Nanobody designs against the transcriptional regulator Xre

The target is Xre, a helix-turn-helix transcriptional regulator from Bacillota.

Target sequence: MENNTFGSRLKALRISKRLTQENFANLFYLNKSSISKYEKDKNLPENQLLIKIADFFEVSVDYLLCRTDQPKLLPSNPKPMTCEEFLKSYVFSNEEVDSFSSYFSFPESYKQEVLDFINFKSSSGK

Starting binder, a 126-residue nanobody: QVQLVESGGGLVQAGGSLRLSCAVSGRTSSTYAMGWFRQAPGKEREFVAGISLIVDSTYVADSAKGRFTISRDNAKNSVYLQMDSLKPEDTALYYCAARTLTSDGSVFSDSGYDYWGQGTQVTVSS

Computed backbone of the complex, before any changes:
Amino acid sequence: MENNTFGSRLKALRISKRLTQENFANLFYLNKSSISKYEKDKNLPENQLLIKIADFFEVSVDYLLCRTDQPKLLPSNPKPMTCEEFLKSYVFSNEEVDSFSSYFSFPESYKQEVLDFINFKSSSGK
Amino acid sequence: QVQLVESGGGLVQAGGSLRLSCAVSGRTSSTYAMGWFRQAPGKEREFVAGISLIVDSTYVADSAKGRFTISRDNAKNSVYLQMDSLKPEDTALYYCAARTLTSDGSVFSDSGYDYWGQGTQVTVSS
């Protein structure tokens, strides 16, 4: 199932919570037909309902509206943290942090070469 | 084992206001929606307003839209129906009802609610 539209994302979220259209509609005091229309991209919820739906699934409104592929809400008061600082918050050596930081800056093709080598070594080490 | 006790009914002149209260007690953790219903003499019980305790969504029936407001106070385990601009046709016995995790059916139907109060009379004189 492609998650390229509001309706497809809503349906995927509902199914992930194991909710029928009727059960989901009841949670919001809506008719089942409203949910069906939303999932078929026939209608959009009004602003306040859209916010409540996003909050219920713990996703951003931007995700529901397909402005991002990242479903989770950002923290309301995030601490700024560089990638290096994040990696150092785990038990990694300085050399490992430097290597991970370099990896994240590589073009995707170079990243794939690194991943292929890691997979090779993981198989060989066994 | 949810128990509901309505209060705040009475006699009021047309154009007046009343605030109904529903005190909720017992095993309240399984309750996720509350509804107000009313029954006029010789008529079937009808949905008036409802509130989802999970997503904090509300709905008011068309006959009362713009005049009635449903709200809750979690600290007092209470749900309120504020009724403004009352009309003689609002005269009825008003019931509070609770929907639980095992409830089935539509939130707009009395069959969708498992626990009921005894009702409070609202009489609107012309």
């Amino acid at each position: 199932m492609e998650n390229n539209t509001f309706g497809s994302r809503l349906k995927a979220l509902r199914i992930s919570k194991r909710l029928t259209q009727e059960n989901f509609a009841n949670l919001f005091y809506l008719n089942k037909s409203s949910i069906s229309k939303y999932e078929k991209d026939k209608n959009l919820p009004e602003n306040q309902l859209l916010i409540k739906i996003a909050d219920f699934f713990e996703v951003s409104v931007d995700y529901l509206l397909c402005r991002t592929d990242q479903p989770k809400l950002l923290p309301s008061n995030p601490k700024p943290m560089t990638c290096e600082e994040f990696l150092k918050s785990y038990v990694f050596s300085n050399e490992e942090v430097d290597s991970f930081s370099s990896y994240f800056s590589f073009p995707e093709s170079y990243k794939q070469e690194v991943l292929d080598f890691i997979n090779f070594k993981s198989s060989s080490g066994k | 084992q949810v128990q509901l006790v309505e209060s705040g009914g009475g006699l009021v002149q047309a154009g007046g206001s009343l605030r109904l209260s529903c005190a909720v007690s017992g095993r309240t953790s399984s309750t996720y929606a509350m509804g107000w219903f009313r029954q006029a003499p010789g008529k079937e019980r009808e949905f008036v307003a409802g509130i989802s305790l999970i997503v904090d969504s509300t709905y008011v029936a068309d006959s009362a839209k713009g005049r009635f407001t449903i709200s809750r106070d979690n600290a007092k385990n209470s749900v309120y129906l504020q009724m403004d601009s009352l009309k003689p046709e609002d005269t009825a016995l008003y019931y509070c009802a609770a929907r639980t995790l095992t409830s089935d059916g539509s939130v707009f139907s009395d069959s969708g609610y498992d626990y009921w109060g005894q009702g409070t009379q609202v009489t609107v004189s012309s």

The site on the target comprises E22, N23, N26, L27, F28, K52 and F56 in helices, and L19, T20, Y29, L30 and N31 in loops. Numbering is sequential along each chain rather than by an antibody scheme, and every swap is in the binder. All structures and outcomes here come from computational prediction, not from laboratory measurement.

The starting nanobody meets target Y29 with residues from all three CDRs and the framework. Its CDR2 also contacts target L27, F28, K52 and F56, while CDR3 hydrogen-bonds to target N26. It serves as the current lead until a design improves on it.

Design 1. S106->T leaves the modelled interface essentially unchanged. Serine and threonine at this CDR3 position both only graze target E22 and N26, so the added methyl group probably has little to act on. The swap is not kept.

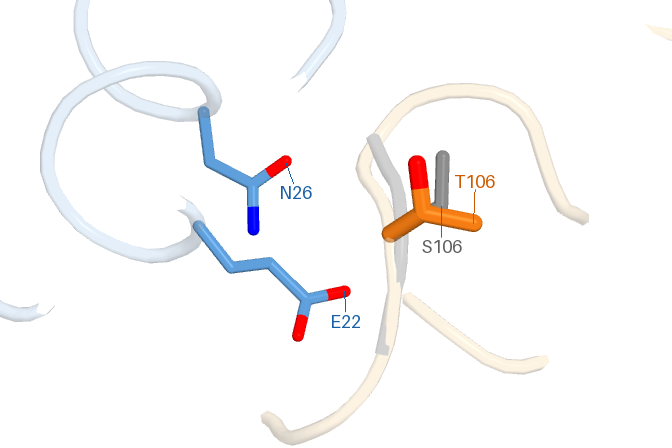
S106->T beside target E22 and N26, with the old side chain in gray, the new one in orange and target residues in blue. Each close-up shows one of several predicted models, with close polar atoms joined by dashes; a bond that most other predictions lack is treated as absent in the text.

Design 2. With V55->M, the modelled interface deteriorates sharply. The CDR2 valine packs against target F28 and F56, whereas the methionine variant cannot be placed with confidence. This aromatic patch may suit a short, branched side chain better than a long, flexible one. V55 stays.

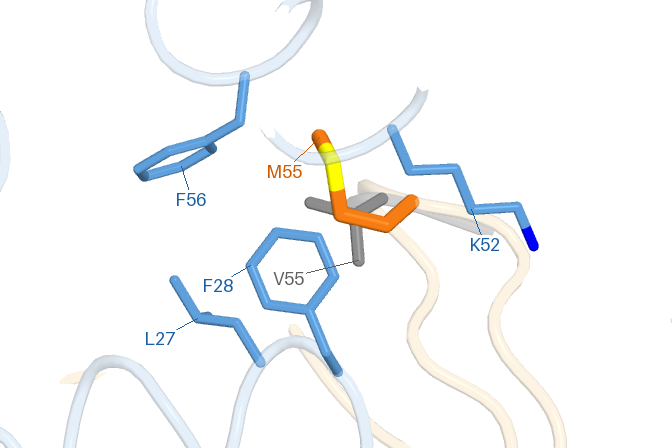
V55->M with target L27, F28, K52 and F56.

Design 3. Y59->K/S103->Y makes no appreciable difference to the modelled interface. In CDR2, lysine lies against target Y29 as tyrosine did, plausibly through the hydrocarbon part of its side chain. Position 103 in CDR3 has no consistent target contact as either residue. Neither swap is kept.

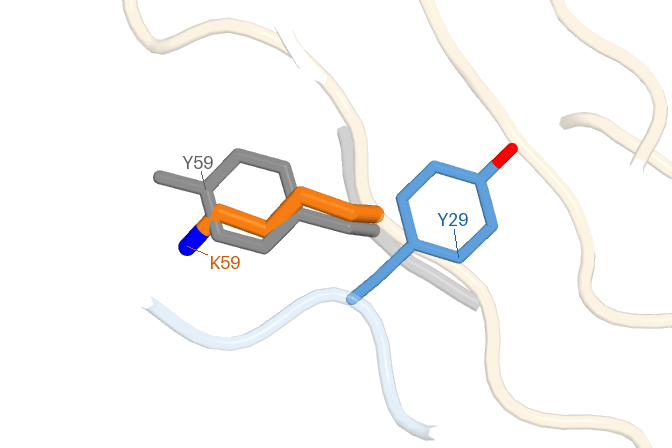
Y59->K next to target Y29.

Design 4. A33->I improves the modelled interface by a large margin. Both residues at this CDR1 position rest against target Y29, but isoleucine offers more nonpolar surface and probably fills the space beside the ring better. Elsewhere, binder I54 and V55 gain packing on target L27, and R99 on target N26. Binder Y32 leaves target L27, and S52 stops packing on target Y29. This design becomes the current lead.

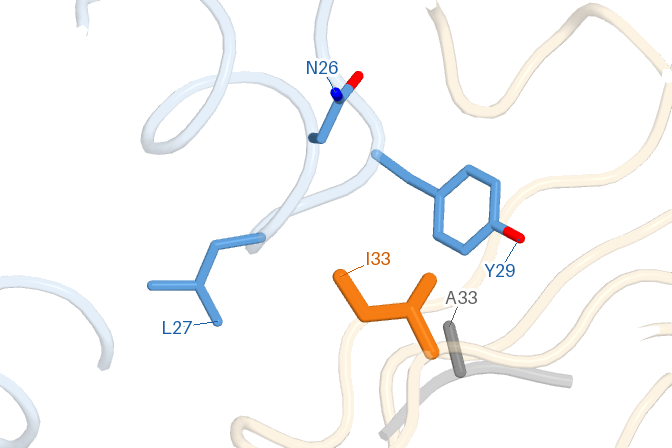
A33->I among target N26, L27 and Y29.

Design 5. The modelled interface improves with G105->Y/V107->N, both in CDR3. Y105 keeps the hydrogen bond that the glycine backbone made to target N26. N107 retains valine's backbone bond to N26 and its packing on target N26 and Y29, and adds a hydrogen bond to the N26 backbone, which valine's side chain cannot form.

Nearby, binder L101 and S103 gain backbone hydrogen bonds to target N23, and L101 also packs against it. Lost are a backbone bond from V55 to target K52 and the packing of R99 on target N26 and of L101 on target L19. This comparison alone cannot divide the credit between the swaps. Both join I33 in the current lead.

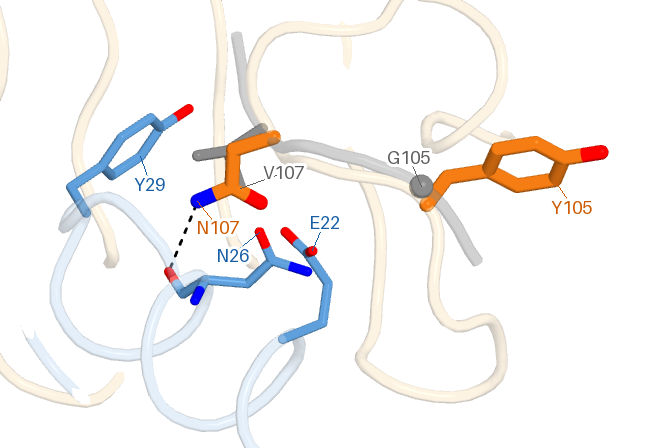
G105->Y/V107->N with target E22, N26 and Y29.

Design 6. Y105->R/Y113->F causes the modelled interface to deteriorate greatly, and no reliable pose emerges. In the current lead, these CDR3 residues hydrogen-bond to the target, Y105 through its backbone to N26 and Y113 to Y29. Phenylalanine lacks the hydroxyl for the latter bond, and arginine introduces a charge. Either could be responsible, and both are discarded.

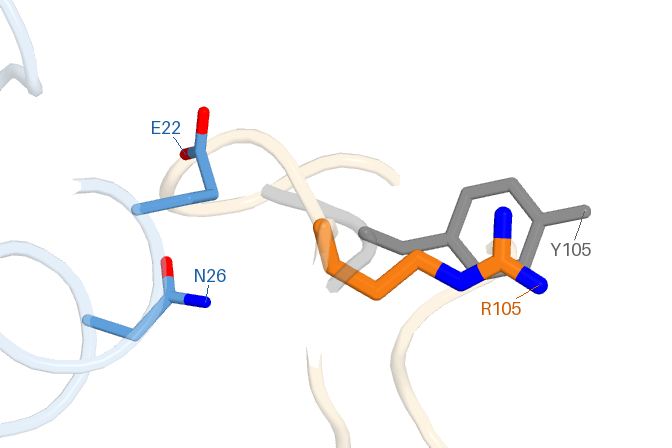
Y105->R near target E22 and N26, with the variant laid onto the earlier design's pose.

Design 7. After G50->Y, the modelled interface deteriorates severely. The CDR2 glycine only brushes target Y29, and the tyrosine variant has no dependable placement. A large ring probably crowds the space that target Y29 occupies, so G50 is retained.

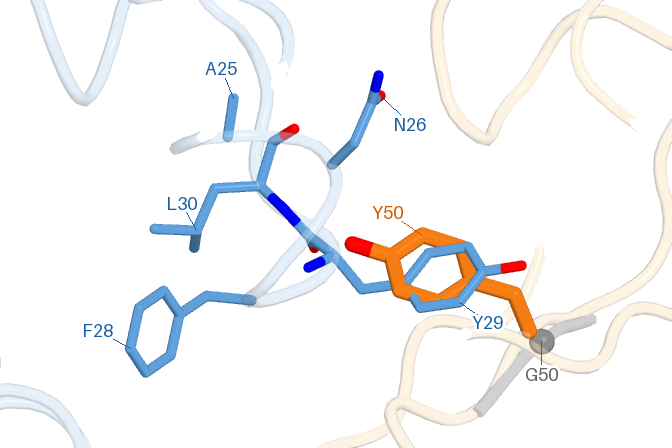
G50->Y with target A25, N26, F28, Y29 and L30, the variant superimposed on the earlier design's pose.

Design 8. L101->P/N107->P makes the modelled interface deteriorate markedly. In CDR3, P101 still packs on target L27 but loses leucine's backbone bond and packing with target N23. P107 still packs on target N26 and Y29 but loses both hydrogen bonds to N26. Binder D104 also parts from target T20, although T102 gains a backbone bond to target N23. Proline has no backbone NH and restricts loop shape, which likely explains the losses, though the share of each swap is unknown. Neither is adopted.

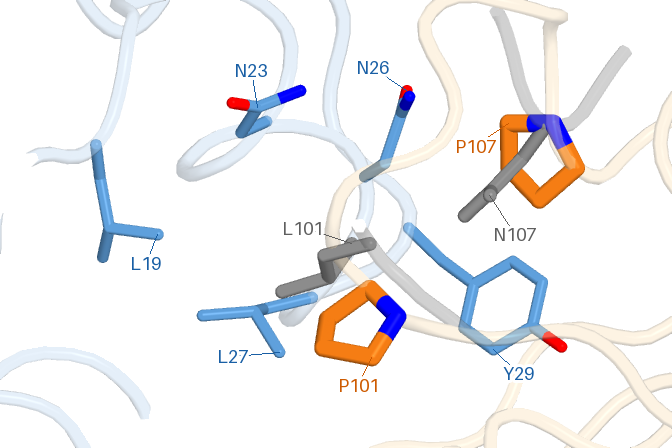
L101->P/N107->P alongside target L19, N23, N26, L27 and Y29.

Design 9. The modelled interface deteriorates steeply with R99->Y/F108->M. In the current lead's CDR3, R99 makes only glancing contact with target N23 and N26, while F108 packs against target Y29. The variant's position is too uncertain to assign contacts. Losing an aromatic partner for Y29 or fitting a bulky ring at 99 could each be the cause, and the pair is dropped.

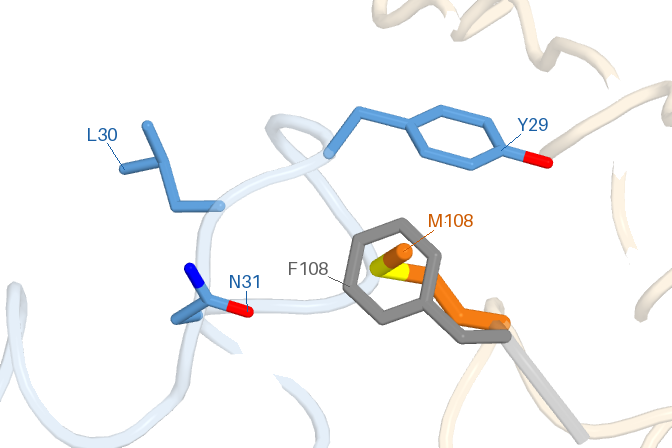
F108->M near target Y29, L30 and N31, with the variant overlaid on the earlier design's pose.

Design 10. On the single reversion N107->V, the modelled interface deteriorates substantially. Valine keeps its backbone bond to target N26 and its packing on target N26 and Y29, but the additional bond to the N26 backbone disappears. Binder D104 stops packing on target T20, while F108 gains packing on target L30 and N31. This isolates asparagine as important when Y105 is present, probably because its amide helps hold CDR3 against the target helix. N107 stays.

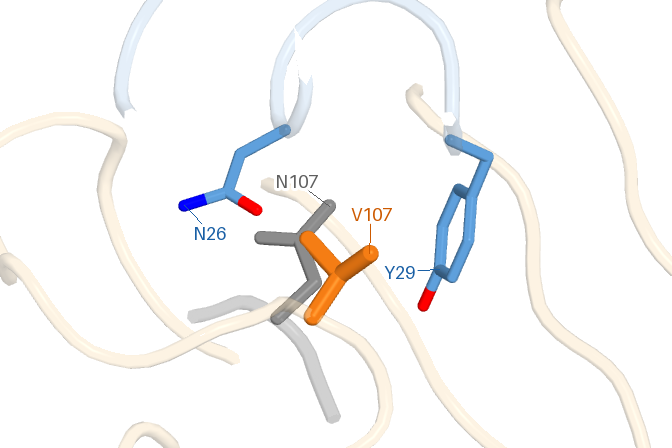
N107->V beside target N26 and Y29.

Design 11. G50->E also makes the modelled interface deteriorate sharply. Where the CDR2 glycine lightly touched target Y29, glutamate yields no trustworthy pose. Burying a charge may add to the cost, but the similar result with tyrosine points to lack of room as the shared cause. Glycine remains.

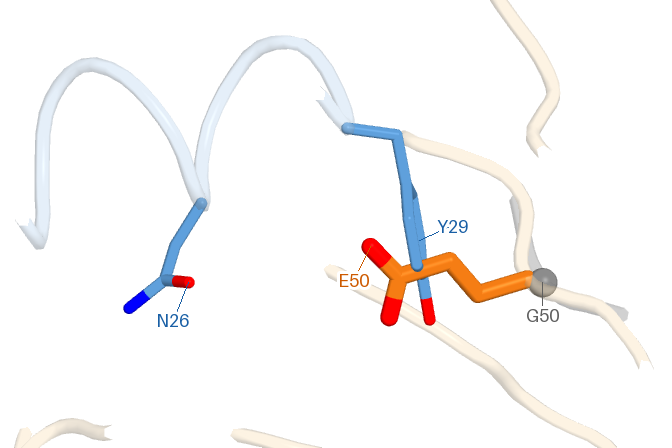
G50->E near target N26 and Y29, with the variant placed on the earlier design's pose.

Design 12. With I33->V/R99->L, the modelled interface deteriorates heavily and the complex cannot be predicted with confidence. I33 in CDR1 packs on target N26 and Y29 in the current lead, and the smaller valine may leave a gap. Leucine removes the CDR3 charge at the edge of target N23 and N26. Both designs that replace R99 fare badly, but each carries a second swap, so its role is unresolved. I33 and R99 are kept.

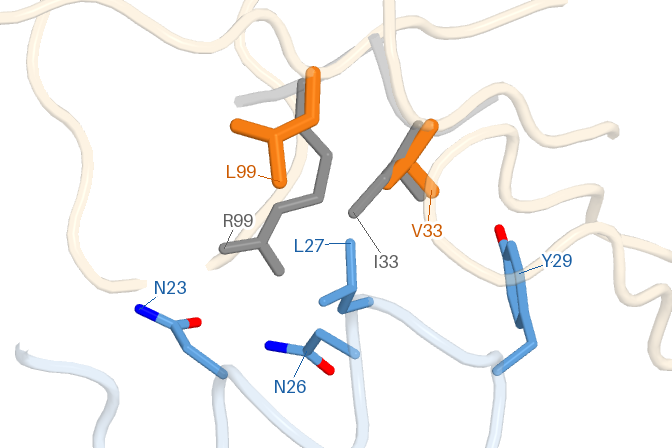
I33->V/R99->L with target N23, N26, L27 and Y29, the variant laid onto the earlier design's pose.

Design 13. The modelled interface deteriorates with D56->E. Both acids at this CDR2 position hydrogen-bond to target K52 through their backbone, so the contacts do not explain the difference. The shorter D56 stays.

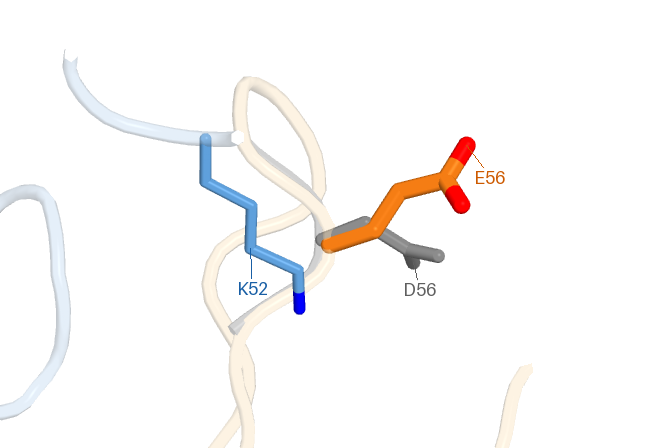
D56->E next to target K52.

Design 14. D104->N leaves the modelled interface about level. The CDR3 aspartate hydrogen-bonds to target T20 and N23 and packs on T20. Asparagine keeps both T20 contacts, loses the N23 bond and adds packing on target E22. A negative charge therefore seems unnecessary here, but with no gain the current lead keeps D104.

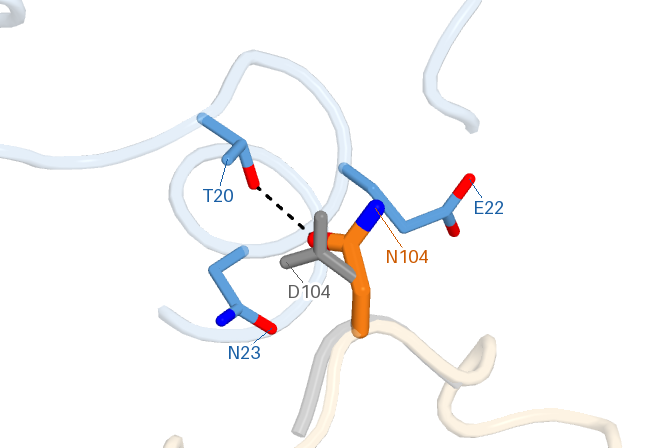
D104->N with target T20, E22 and N23.

Design 15. L101->K makes the modelled interface deteriorate greatly. The CDR3 leucine packs on target N23 and L27 and bonds to N23 through its backbone, whereas lysine holds no lasting target contact. Binder V55 loses its packing on target L27, and D104 on target T20. New packing of Y32, I54 and T102 on target L27, F56 and N23, respectively, does not compensate. A charged side chain probably suits the surface around L27 poorly, and L101 is retained.

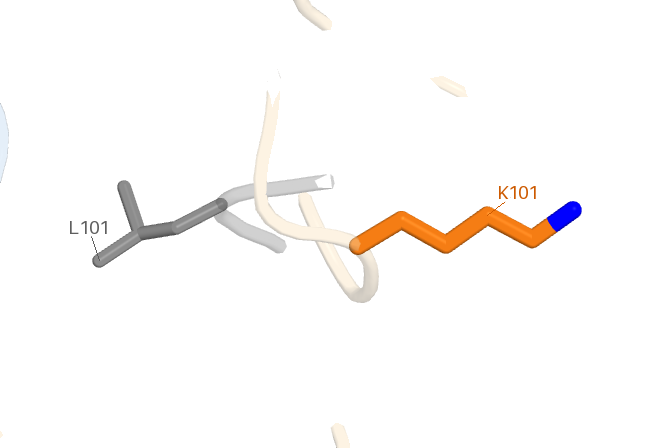
L101->K, with the old binder laid onto the new pose and no target residue close enough to be drawn.

Design 16. With S103->N, the modelled interface holds steady. Both residues at this CDR3 position bond to target N23 through the backbone, which probably explains the tolerance. Binder R99 gains a hydrogen bond to target N23 without evident benefit, and the swap is not kept.

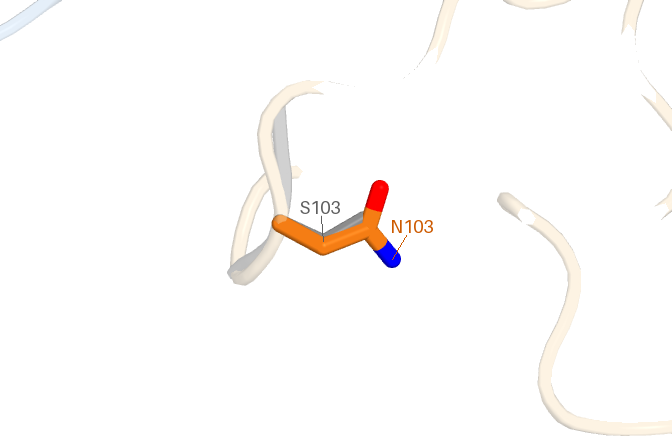
S103->N, with the old binder superimposed on the new pose and no target residue near enough to appear.

The best design overall is design 5, carrying A33->I/G105->Y/V107->N. Its modelled interface is confidently predicted and greatly improved over the start.

Final sequence: QVQLVESGGGLVQAGGSLRLSCAVSGRTSSTYIMGWFRQAPGKEREFVAGISLIVDSTYVADSAKGRFTISRDNAKNSVYLQMDSLKPEDTALYYCAARTLTSDYSNFSDSGYDYWGQGTQVTVSS

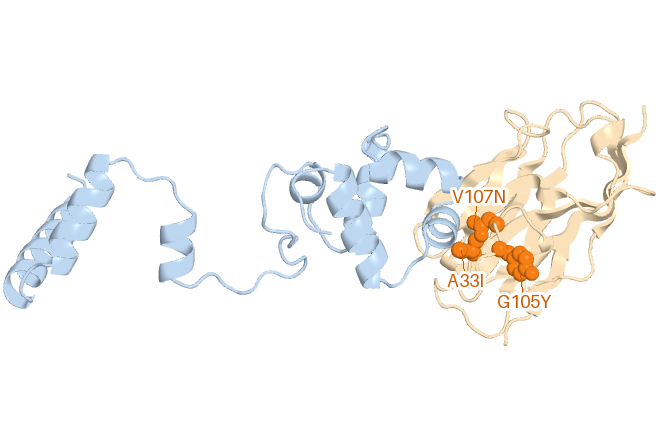
The whole final complex, with the target in pale blue, the binder in pale orange and the side chains that differ from the start as orange spheres.

The predictions favor a binder that encloses target Y29. Binder I33, F47, Y59, N107 and F108 pack around it, while Y113 and the M34 backbone supply hydrogen bonds. Isoleucine is strongly preferred to alanine at 33, and glycine at 50 appears to leave necessary room. Over target L27, F28 and F56, the models favor branched nonpolar side chains, notably V55 and L101, with D56 beside target K52.

Along target T20, N23 and N26, the predictions favor a CDR3 rich in hydrogen bonds, made by the backbones of 101, 103, 105 and 107 and by the side chains of D104 and N107. Asparagine at 107 has direct support, whereas Y105 shows no benefit of its own. Positions 59, 103, 104 and 106 tolerate the swaps tried.

The models disfavor tyrosine or glutamate at 50, methionine at 55, glutamate at 56, lysine at 101, a return to valine at 107, and paired prolines at 101 and 107. R99, F108 and Y113 are best left in place, although they are changed only in combination with other swaps.